The problem is to cover a patch that is greasy in the middle and charged at the rim. The target is the phosphomannose isomerase type I catalytic domain-containing protein from Spiroplasma, and the patch lies on its strands and neighboring loops. A binder has to bury oily side chains, satisfy exposed strand backbone, and place its charges with care among lysines and acids. The starting minibinder tries this with one helix and one short strand. All structures and outcomes here come from computation, not from experiments.

Target: MYKMIKITPFFSERLWGGRKLEEYGFKLPANQLIGEAWVVSALDNGMGYVQNGEYQGLSLKELYEKHHDLFNDNNSQFPLLSKIITANDYLSVQVHPDDKYSLAHDGMLGKPECWYIINCPEDAELIYGHHAKTKSELIDFVKNKQWIELFVKVKIKKGDFLYVPPGKIHAITPGVTVFELQRSSDVTYRFYDFDRKDQDGNLRPLHIQECLDVTTVPDPQLPVIHKKQGLLIDNEYFTLYLIKSDQHLELPNVNWAQVTLLKGTAVINGEQLLAGESAILVDFNNNLTIKTAGELLLSYKK

Starting binder: HPLSPEEQLERAKAIVRDQLREIYGSLADQADDDDDDEDDARAEATLERFAQQLLDAGGIVTLDPDDVIDEVLARILRR

Backbone model:
Amino acid sequence: MYKMIKITPFFSERLWGGRKLEEYGFKLPANQLIGEAWVVSALDNGMGYVQNGEYQGLSLKELYEKHHDLFNDNNSQFPLLSKIITANDYLSVQVHPDDKYSLAHDGMLGKPECWYIINCPEDAELIYGHHAKTKSELIDFVKNKQWIELFVKVKIKKGDFLYVPPGKIHAITPGVTVFELQRSSDVTYRFYDFDRKDQDGNLRPLHIQECLDVTTVPDPQLPVIHKKQGLLIDNEYFTLYLIKSDQHLELPNVNWAQVTLLKGTAVINGEQLLAGESAILVDFNNNLTIKTAGELLLSYKK
Amino acid sequence: HPLSPEEQLERAKAIVRDQLREIYGSLADQADDDDDDEDDARAEATLERFAQQLLDAGGIVTLDPDDVIDEVLARILRR
């Protein structure tokens, strides 16, 4: 029987955080600078919980492990992580490993991710790639601390979509709010953090050697995708749809999907989702009837 | 010596196909539903349009596949 299983957000404090997530309907912890809402998460350090129905009170991890028949997939753990990130300052410049490197060094899978731009300043730019043509040149940029010369900036606008594969240098910039869909992995290689001090007065650790090891050289050319709605990505790691109008969506061989509603209201197979809410959809028999005039993100892993 | 305009366009098509494969590559894995010359023509025209956008941008390009159905994207990727 079809179920919409609503999941609570986890709020993550960040050096570049603030209170802007309140604008999206979140009730943030007092006196904390929140940079991220993990809106669908089964990671131990940022767990989401079931808000409704017969599974209310279970963590998403427990739901997946103890009621795996709801998902009926081949993953050893819940495979995706969804976030809303709102930056009041630069995020650290990062690069993420592929599976081979990450398993050997961290004992976990690599971290491909993607971004849908919910909002941004006029003339906003992201850090997205690098100028080094060879590994030796990359090393020289880093040795000489020529960060501005190294990083590529890309102009963005509201509604843009960007894929961040393993090996792609990237950073979200001030004033930008994104929906981030990623593999459920907490691996992070920090390349540059703008010499910022954390709440204890310490610089956050950098992972320079790991970053040099995993950065793709030369930088892969990837486009910005801009669509009014529809399929944003469908690759080996995840599928993501942007839905802004009433439609019927056929998803053959997809046993479960996750949704986040960014604004407005939605009714999905007769069940209501409100702005700021996220849910897991199960037992929809390959068919979703969606009624919305809002902005709905739907994703799954094949 | 510099590439001809035709050579530049063919190079740009290859780059765009590689870009689209990173984002939409799973569409290429669908069962081949061949036998529609109109869809092949749309795929070629779409690829050429995106390639010209890449050449005009001279760098990172924004692609706008709003009117490009999944089957046309899949045909671009299977070529």

On the target, Y163, P223, I225, L231 and I233 form much of the greasy surface, while K227, K228, D234 and K302 supply charge. On the binder, residues 19 to 27 of helix 1 cover one part of the patch, and residues 60 to 66, a strand with its flanking loops, cover another.

## Variant 1: helix position 22

The swap is E22->A. In the starting design, the reference for now, binder E22 sits in helix 1 against target Y163 and L222, and its backbone hydrogen-bonds to N235. Does this spot need the acid?

Result: The variant scores above the reference and replaces it. A22 still packs on Y163 and keeps the backbone bond to N235, though it gives up L222. Nearby, binder I60 and V61 now reach P223. A likely reason is that a small nonpolar side chain suits this aromatic, oily spot better than a charged one.

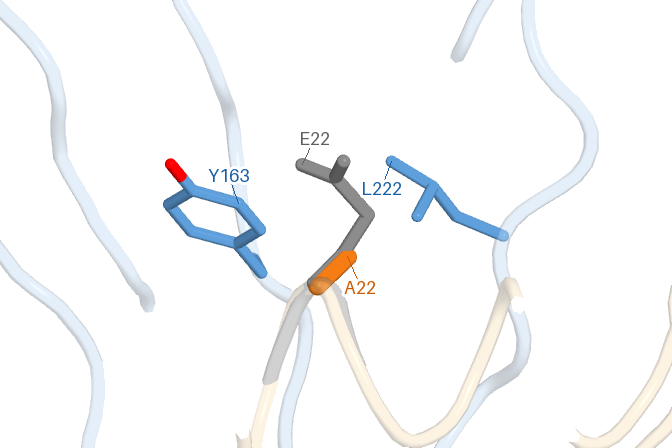
The swap E22->A, with the old side chain in gray, the new one in orange and target residues Y163 and L222 in blue. In every panel, a dashed line is a polar contact in that particular model; a bond that most other predictions lack is treated as absent in the text.

## Variant 2: loop position 60

The swap is I60->T. Binder I60, in the loop before the strand, packs on target V154 and P223. What happens when a fully greasy side chain becomes a smaller one with a hydroxyl?

Result: The two designs rank about level, so the reference stands. T60 keeps V154 but loses P223. The lost contact seems to cost little in the prediction, perhaps because threonine still offers a methyl group to V154.

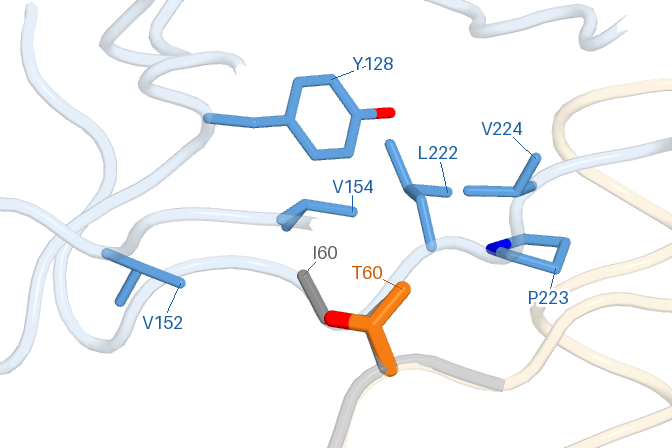
The swap I60->T, with target residues Y128, V152, V154, L222, P223 and V224.

## Variant 3: positions 24, 61 and 66

Three swaps arrive together: Y24->F, V61->I and D66->P. In helix 1, the side chain of Y24 hydrogen-bonds to the backbone of target L231 and L232 and packs on L231, L232 and I233. V61 pairs with V224 through backbone and touches P223. D66 bonds to the backbone of K228 and lies against K227 and K228. Can the interface absorb all three?

Result: This variant is expected to hurt binding badly, and the reference stays. The binder settles in a different pose: F24 now lies among F161, Y163, P223, I225 and I233, while I61 and P66 have no lasting contact. Phenylalanine lacks tyrosine's hydroxyl, so it cannot make the old side-chain bonds, but the trio does not show which swap does the damage.

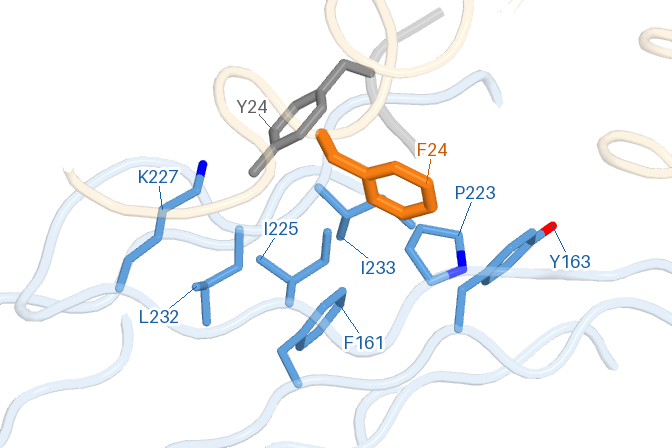
The swap Y24->F, with target residues F161, Y163, P223, I225, K227, L232 and I233.

## Variant 4: helix position 26

The swap is S26->D. Near the end of helix 1, S26 pairs with target D234 backbone to backbone, packs on D234 and N235, and hydrogen-bonds through its side chain to the backbone of N235. The target offers both an acid, D234, and a base, K302, close by. Which one matters more to a new acid?

Result: The variant scores far below the reference, which is kept. D26 does form a salt bridge with K302 and holds the backbone pairing, but it also sits near D234, and the serine's side-chain bond to N235 is gone. Repulsion between the two acids probably outweighs the new salt bridge.

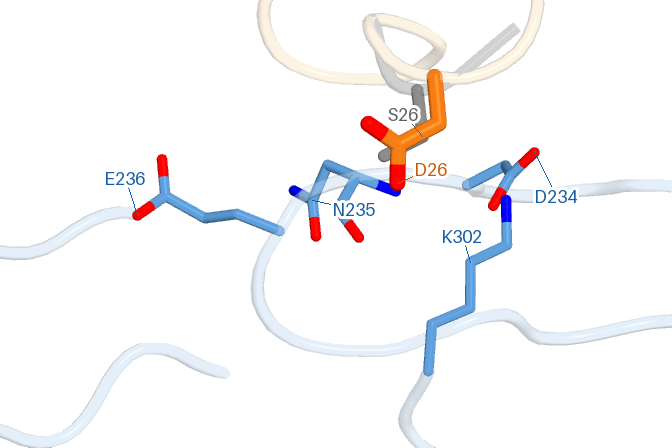
The swap S26->D, with target residues D234, N235, E236 and K302.

## Variant 5: positions 15, 22 and 26

The swaps are I15->T, A22->E and S26->P. Binder I15 only grazes target Q221. A22 packs on Y163, with its backbone bonded to N235, and S26 has the D234 and N235 contacts just described. Here the acid returns at 22 while proline enters at 26. How does the helix cope?

Result: The variant ranks lower, and the reference carries on. E22 packs on L222 but no longer on Y163, and its backbone bond to N235 disappears. P26 still packs on D234 and N235 without hydrogen-bonding to either, and neighboring G25 loses its backbone bond to D234. Proline has no backbone N-H to donate, which may contribute, though the three effects cannot be separated.

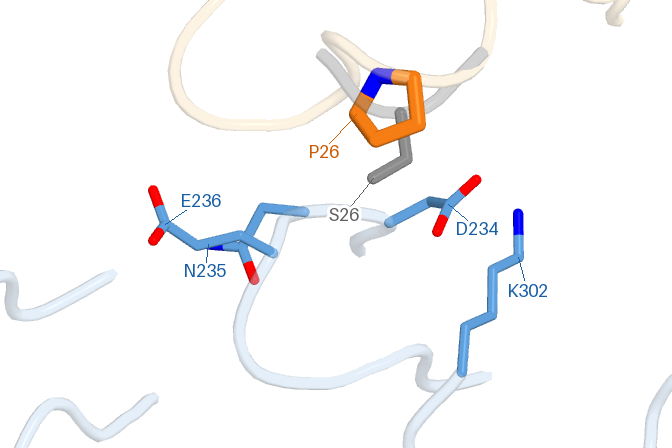
The swap S26->P, with target residues D234, N235, E236 and K302.

## Variant 6: helix position 30

The swap is Q30->R. Binder Q30, further along helix 1, has no lasting contact with the target. Can a positive charge find a use here?

Result: There is no real change in the ranking, and the reference remains. R30 makes a salt bridge with target D234 but also comes near K302. Attraction to one and repulsion from the other may roughly cancel.

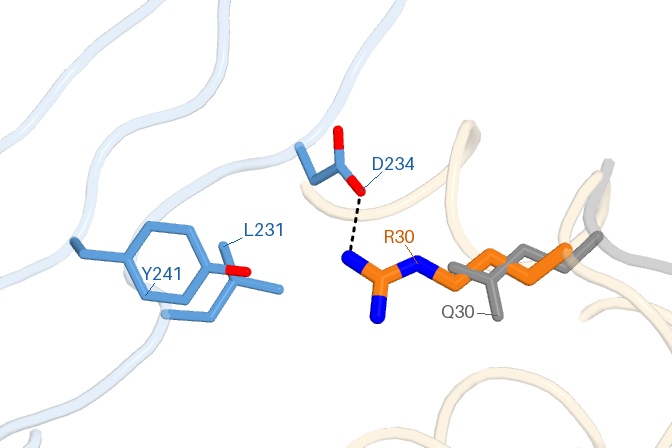
The swap Q30->R, with target residues L231, D234 and Y241.

## Variant 7: helix position 19

The swap is Q19->A. Binder Q19, in helix 1, packs on target L222 and P223. Is its length needed, or will a methyl group do?

Result: The variant ranks much lower, and the reference is kept. The model finds no arrangement it can trust, so there are no new contacts to read. Alanine is probably too short to replace glutamine's packing on this loop.

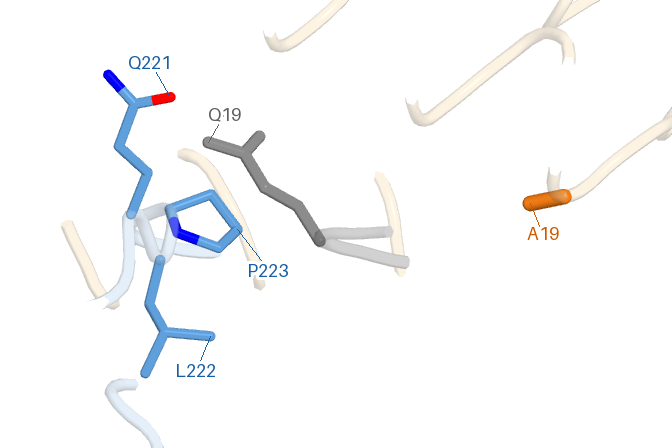
The swap Q19->A, with the variant laid onto the earlier design's pose and target residues Q221, L222 and P223.

## Variant 8: positions 24, 62 and 65

The swaps are Y24->Q, T62->I and P65->W. Y24 bonds to the backbone of target L231 and L232 and packs on L231, L232 and I233. T62, in the strand, packs on V224, and P65, in the loop after it, packs on I225 and K227. Can a polar chain replace the tyrosine while the strand side grows bulkier?

Result: The variant is expected to bind far more weakly, and the reference holds. No reliable pose emerges. Glutamine lacks tyrosine's aromatic ring, a plausible part of the loss, but the two bulkier side chains could be equally responsible.

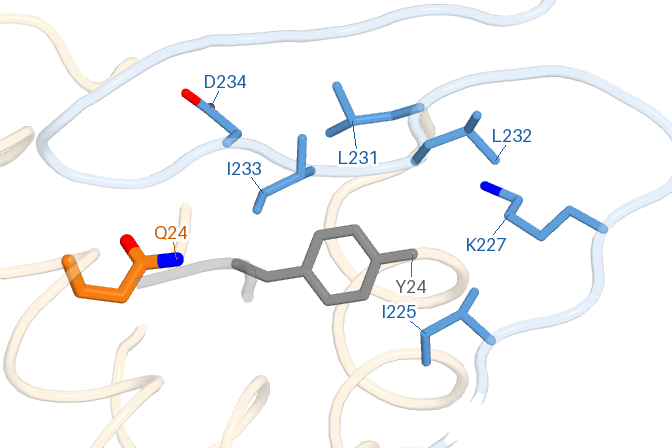
The swap Y24->Q, with the variant laid onto the earlier design's pose and target residues I225, K227, L231, L232, I233 and D234.

## Variant 9: strand position 62

The swap is T62->V. Binder T62 packs on target V224. Valine is almost the same shape but has a methyl where threonine has its hydroxyl. Does the extra grease pay?

Result: The variant scores below the reference, which stays in place. V62 now bonds backbone to backbone with V224 and H226 and packs on I225, while V61 loses P223. On paper these contacts look no poorer, so they do not explain the drop.

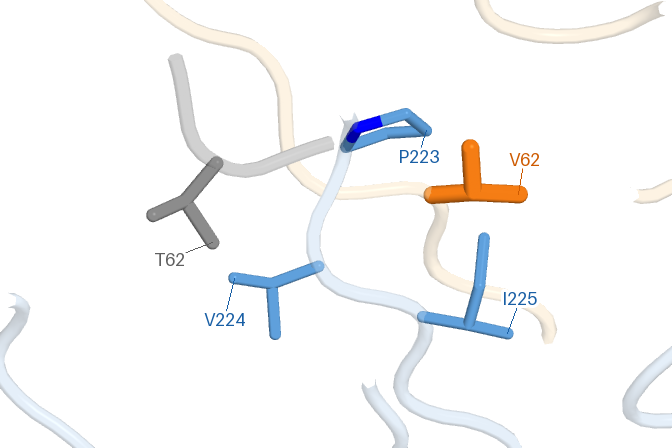
The swap T62->V, with the old binder laid onto the new pose and target residues P223, V224 and I225.

## Variant 10: positions 19, 26 and 63

The swaps are Q19->G, S26->N and L63->M. Q19 packs on target L222 and P223, and S26 bonds to D234 and N235. L63, in the strand, packs on P223 and I225 and pairs through backbone with V224 and H226. Can three contact residues change at once?

Result: The variant ranks far lower, leaving the reference unchanged. The model gives no dependable pose. Glycine removes the whole side chain at 19, which may matter, but the shares of the other two swaps stay unknown.

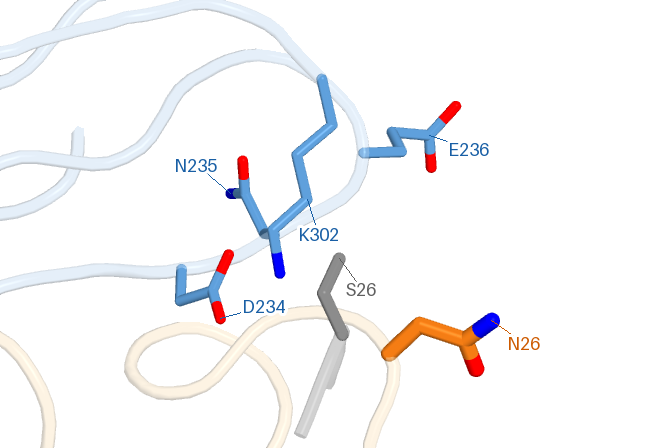
The swap S26->N, with the variant laid onto the earlier design's pose and target residues D234, N235, E236 and K302.

## Variant 11: positions 54, 60 and 65

The swaps are L54->Q, I60->T and P65->L. L54, in helix 2, has no steady target contact. I60 packs on target V154 and P223, and P65 on I225 and K227. What does this mix of polar and greasy replacements do?

Result: The variant scores above the reference and becomes the new one, carrying all three swaps forward. L65 keeps I225 and K227 and adds a backbone pairing with H226. T60 holds both of its contacts, Q54 just grazes Q221, and binder D70 gains a salt bridge with K227. Q19 loses L222, and V61 loses P223. Leucine, unlike proline, has a backbone N-H free to bond, which may help, though the gain belongs to the trio.

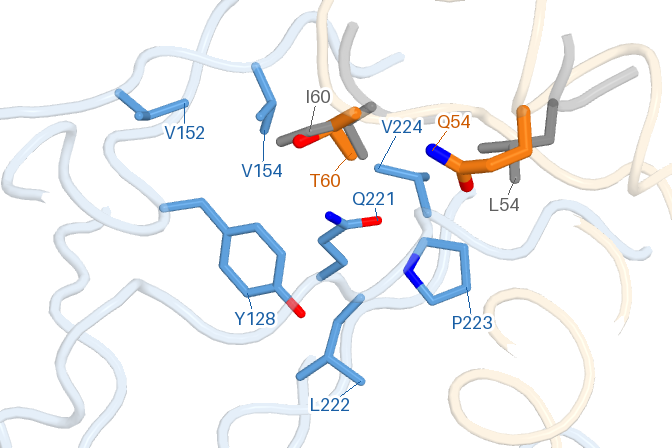
The swaps I60->T and L54->Q, with target residues Y128, V152, V154, Q221, L222, P223 and V224.

## Variant 12: positions 15, 26 and 27

The swaps are I15->P, S26->A and L27->S. I15 grazes target Q221, S26 has its bonds to D234 and N235, and L27 packs on L231. Can the end of the helix trade these side chains?

Result: The variant is expected to hurt, and the reference stays. A26 keeps the backbone pairing with D234 but not the side-chain bond to N235. S27 hydrogen-bonds to D234 instead of packing on L231, and P15 touches nothing steadily. Elsewhere, L63 loses I225 and D70 loses its salt bridge. Losing a greasy side chain beside L231 is one likely cost among several.

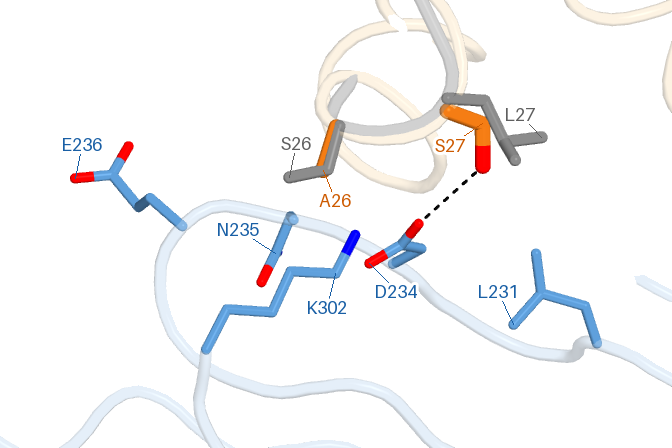
The swaps S26->A and L27->S, with target residues L231, D234, N235, E236 and K302.

## Variant 13: loop position 65

The swap is L65->G. Binder L65 packs on target I225 and K227 and pairs through backbone with H226. If the backbone bond can survive, is the side chain needed?

Result: The variant scores far below the reference, which is retained. G65 keeps the bond to H226 but loses the packing, and I23 no longer reaches I225. Q19 gains a bond to the backbone of Q221 and D64 packs on H226, without rescuing the design. The missing greasy side chain is the likely cause.

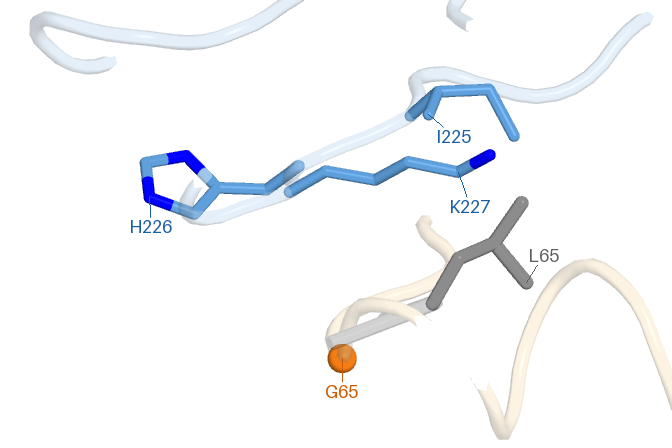
The swap L65->G, with target residues I225, H226 and K227.

## Variant 14: positions 63, 64 and 66

The swaps are L63->H, D64->A and D66->L. L63 packs on target P223 and I225 and pairs with V224 and H226. D64 brushes H226, and D66 bonds to the backbone of K228 and packs on it. Can the strand end lose both acids and its leucine?

Result: The variant ranks far lower, and the reference does not change. No trustworthy pose appears. Histidine is more polar than leucine and so a poorer match for P223 and I225, but the blame cannot be divided.

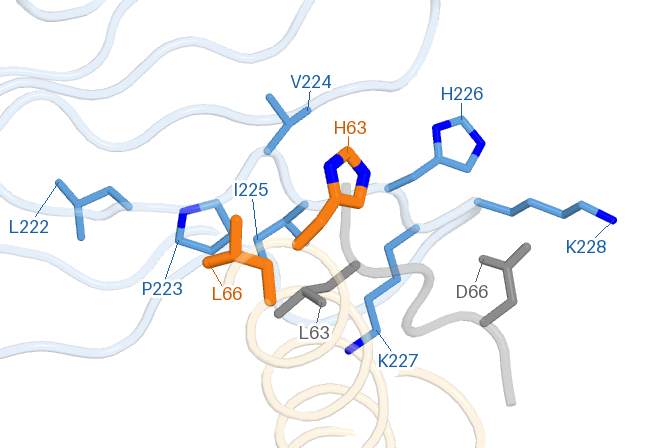
The swaps L63->H and D66->L, with the variant laid onto the earlier design's pose and target residues L222, P223, V224, I225, H226, K227 and K228.

## Variant 15: positions 23, 26 and 70

The swaps are I23->K, S26->N and D70->Y. I23 packs on target Y163, P223, I225 and I233 and pairs with D234 through backbone. S26 bonds to D234 and N235, while D70, in helix 3, makes a salt bridge with K227 and packs on L231. Will the patch take a lysine at its greasy center?

Result: The variant is expected to hurt severely, and the reference survives. The model again offers no reliable pose. A charged lysine among oily residues is a probable problem, though the other two swaps may add to it.

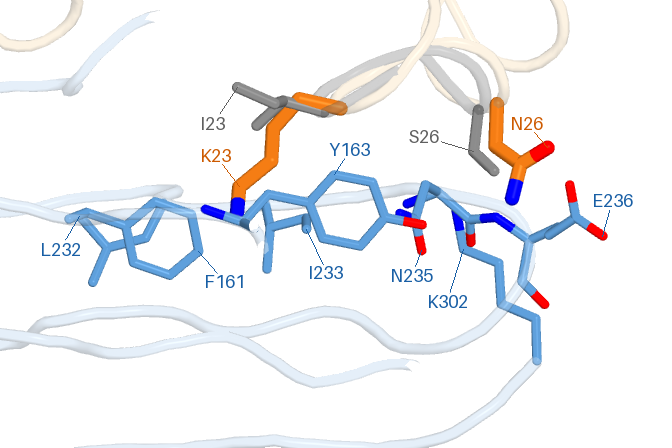
The swaps I23->K and S26->N, with the variant laid onto the earlier design's pose and target residues F161, Y163, L232, I233, N235, E236 and K302.

## What this target wants

The best design overall is the reference set by variant 11. It carries E22->A, L54->Q, I60->T and P65->L, and it ranks far above the starting design in the predictions.

Best design: HPLSPEEQLERAKAIVRDQLRAIYGSLADQADDDDDDEDDARAEATLERFAQQQLDAGGTVTLDLDDVIDEVLARILRR

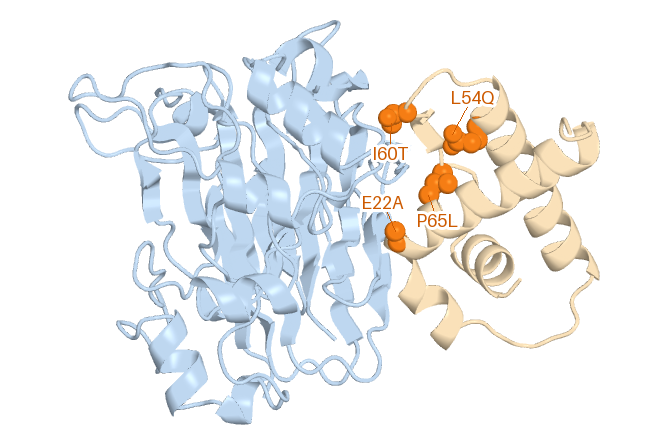
The whole final complex, with the target in pale blue, the binder in pale orange and the side chains that differ from the start as orange spheres.

The predictions favor a greasy core on the binder: I23 and L63 against P223 and I225, L27 against L231, and L65 against I225 and K227. Only the need for a side chain at 65 is tested alone; the others changed in company. Position 22 favors small and nonpolar over acidic. Position 19 favors glutamine over alanine, and position 62 favors threonine over valine, for reasons the contacts leave open.

Position 24 appears to want tyrosine, which combines an aromatic ring with a hydroxyl, and position 26 appears to want serine. An acid at 26 is the clearest thing to avoid, because D234 is close; the other replacements there were tried only alongside other swaps. D66 and D70 sit well beside K228 and K227, but neither was tested alone. Position 60 tolerates isoleucine or threonine, and position 30 tolerates glutamine or arginine, so both leave some freedom.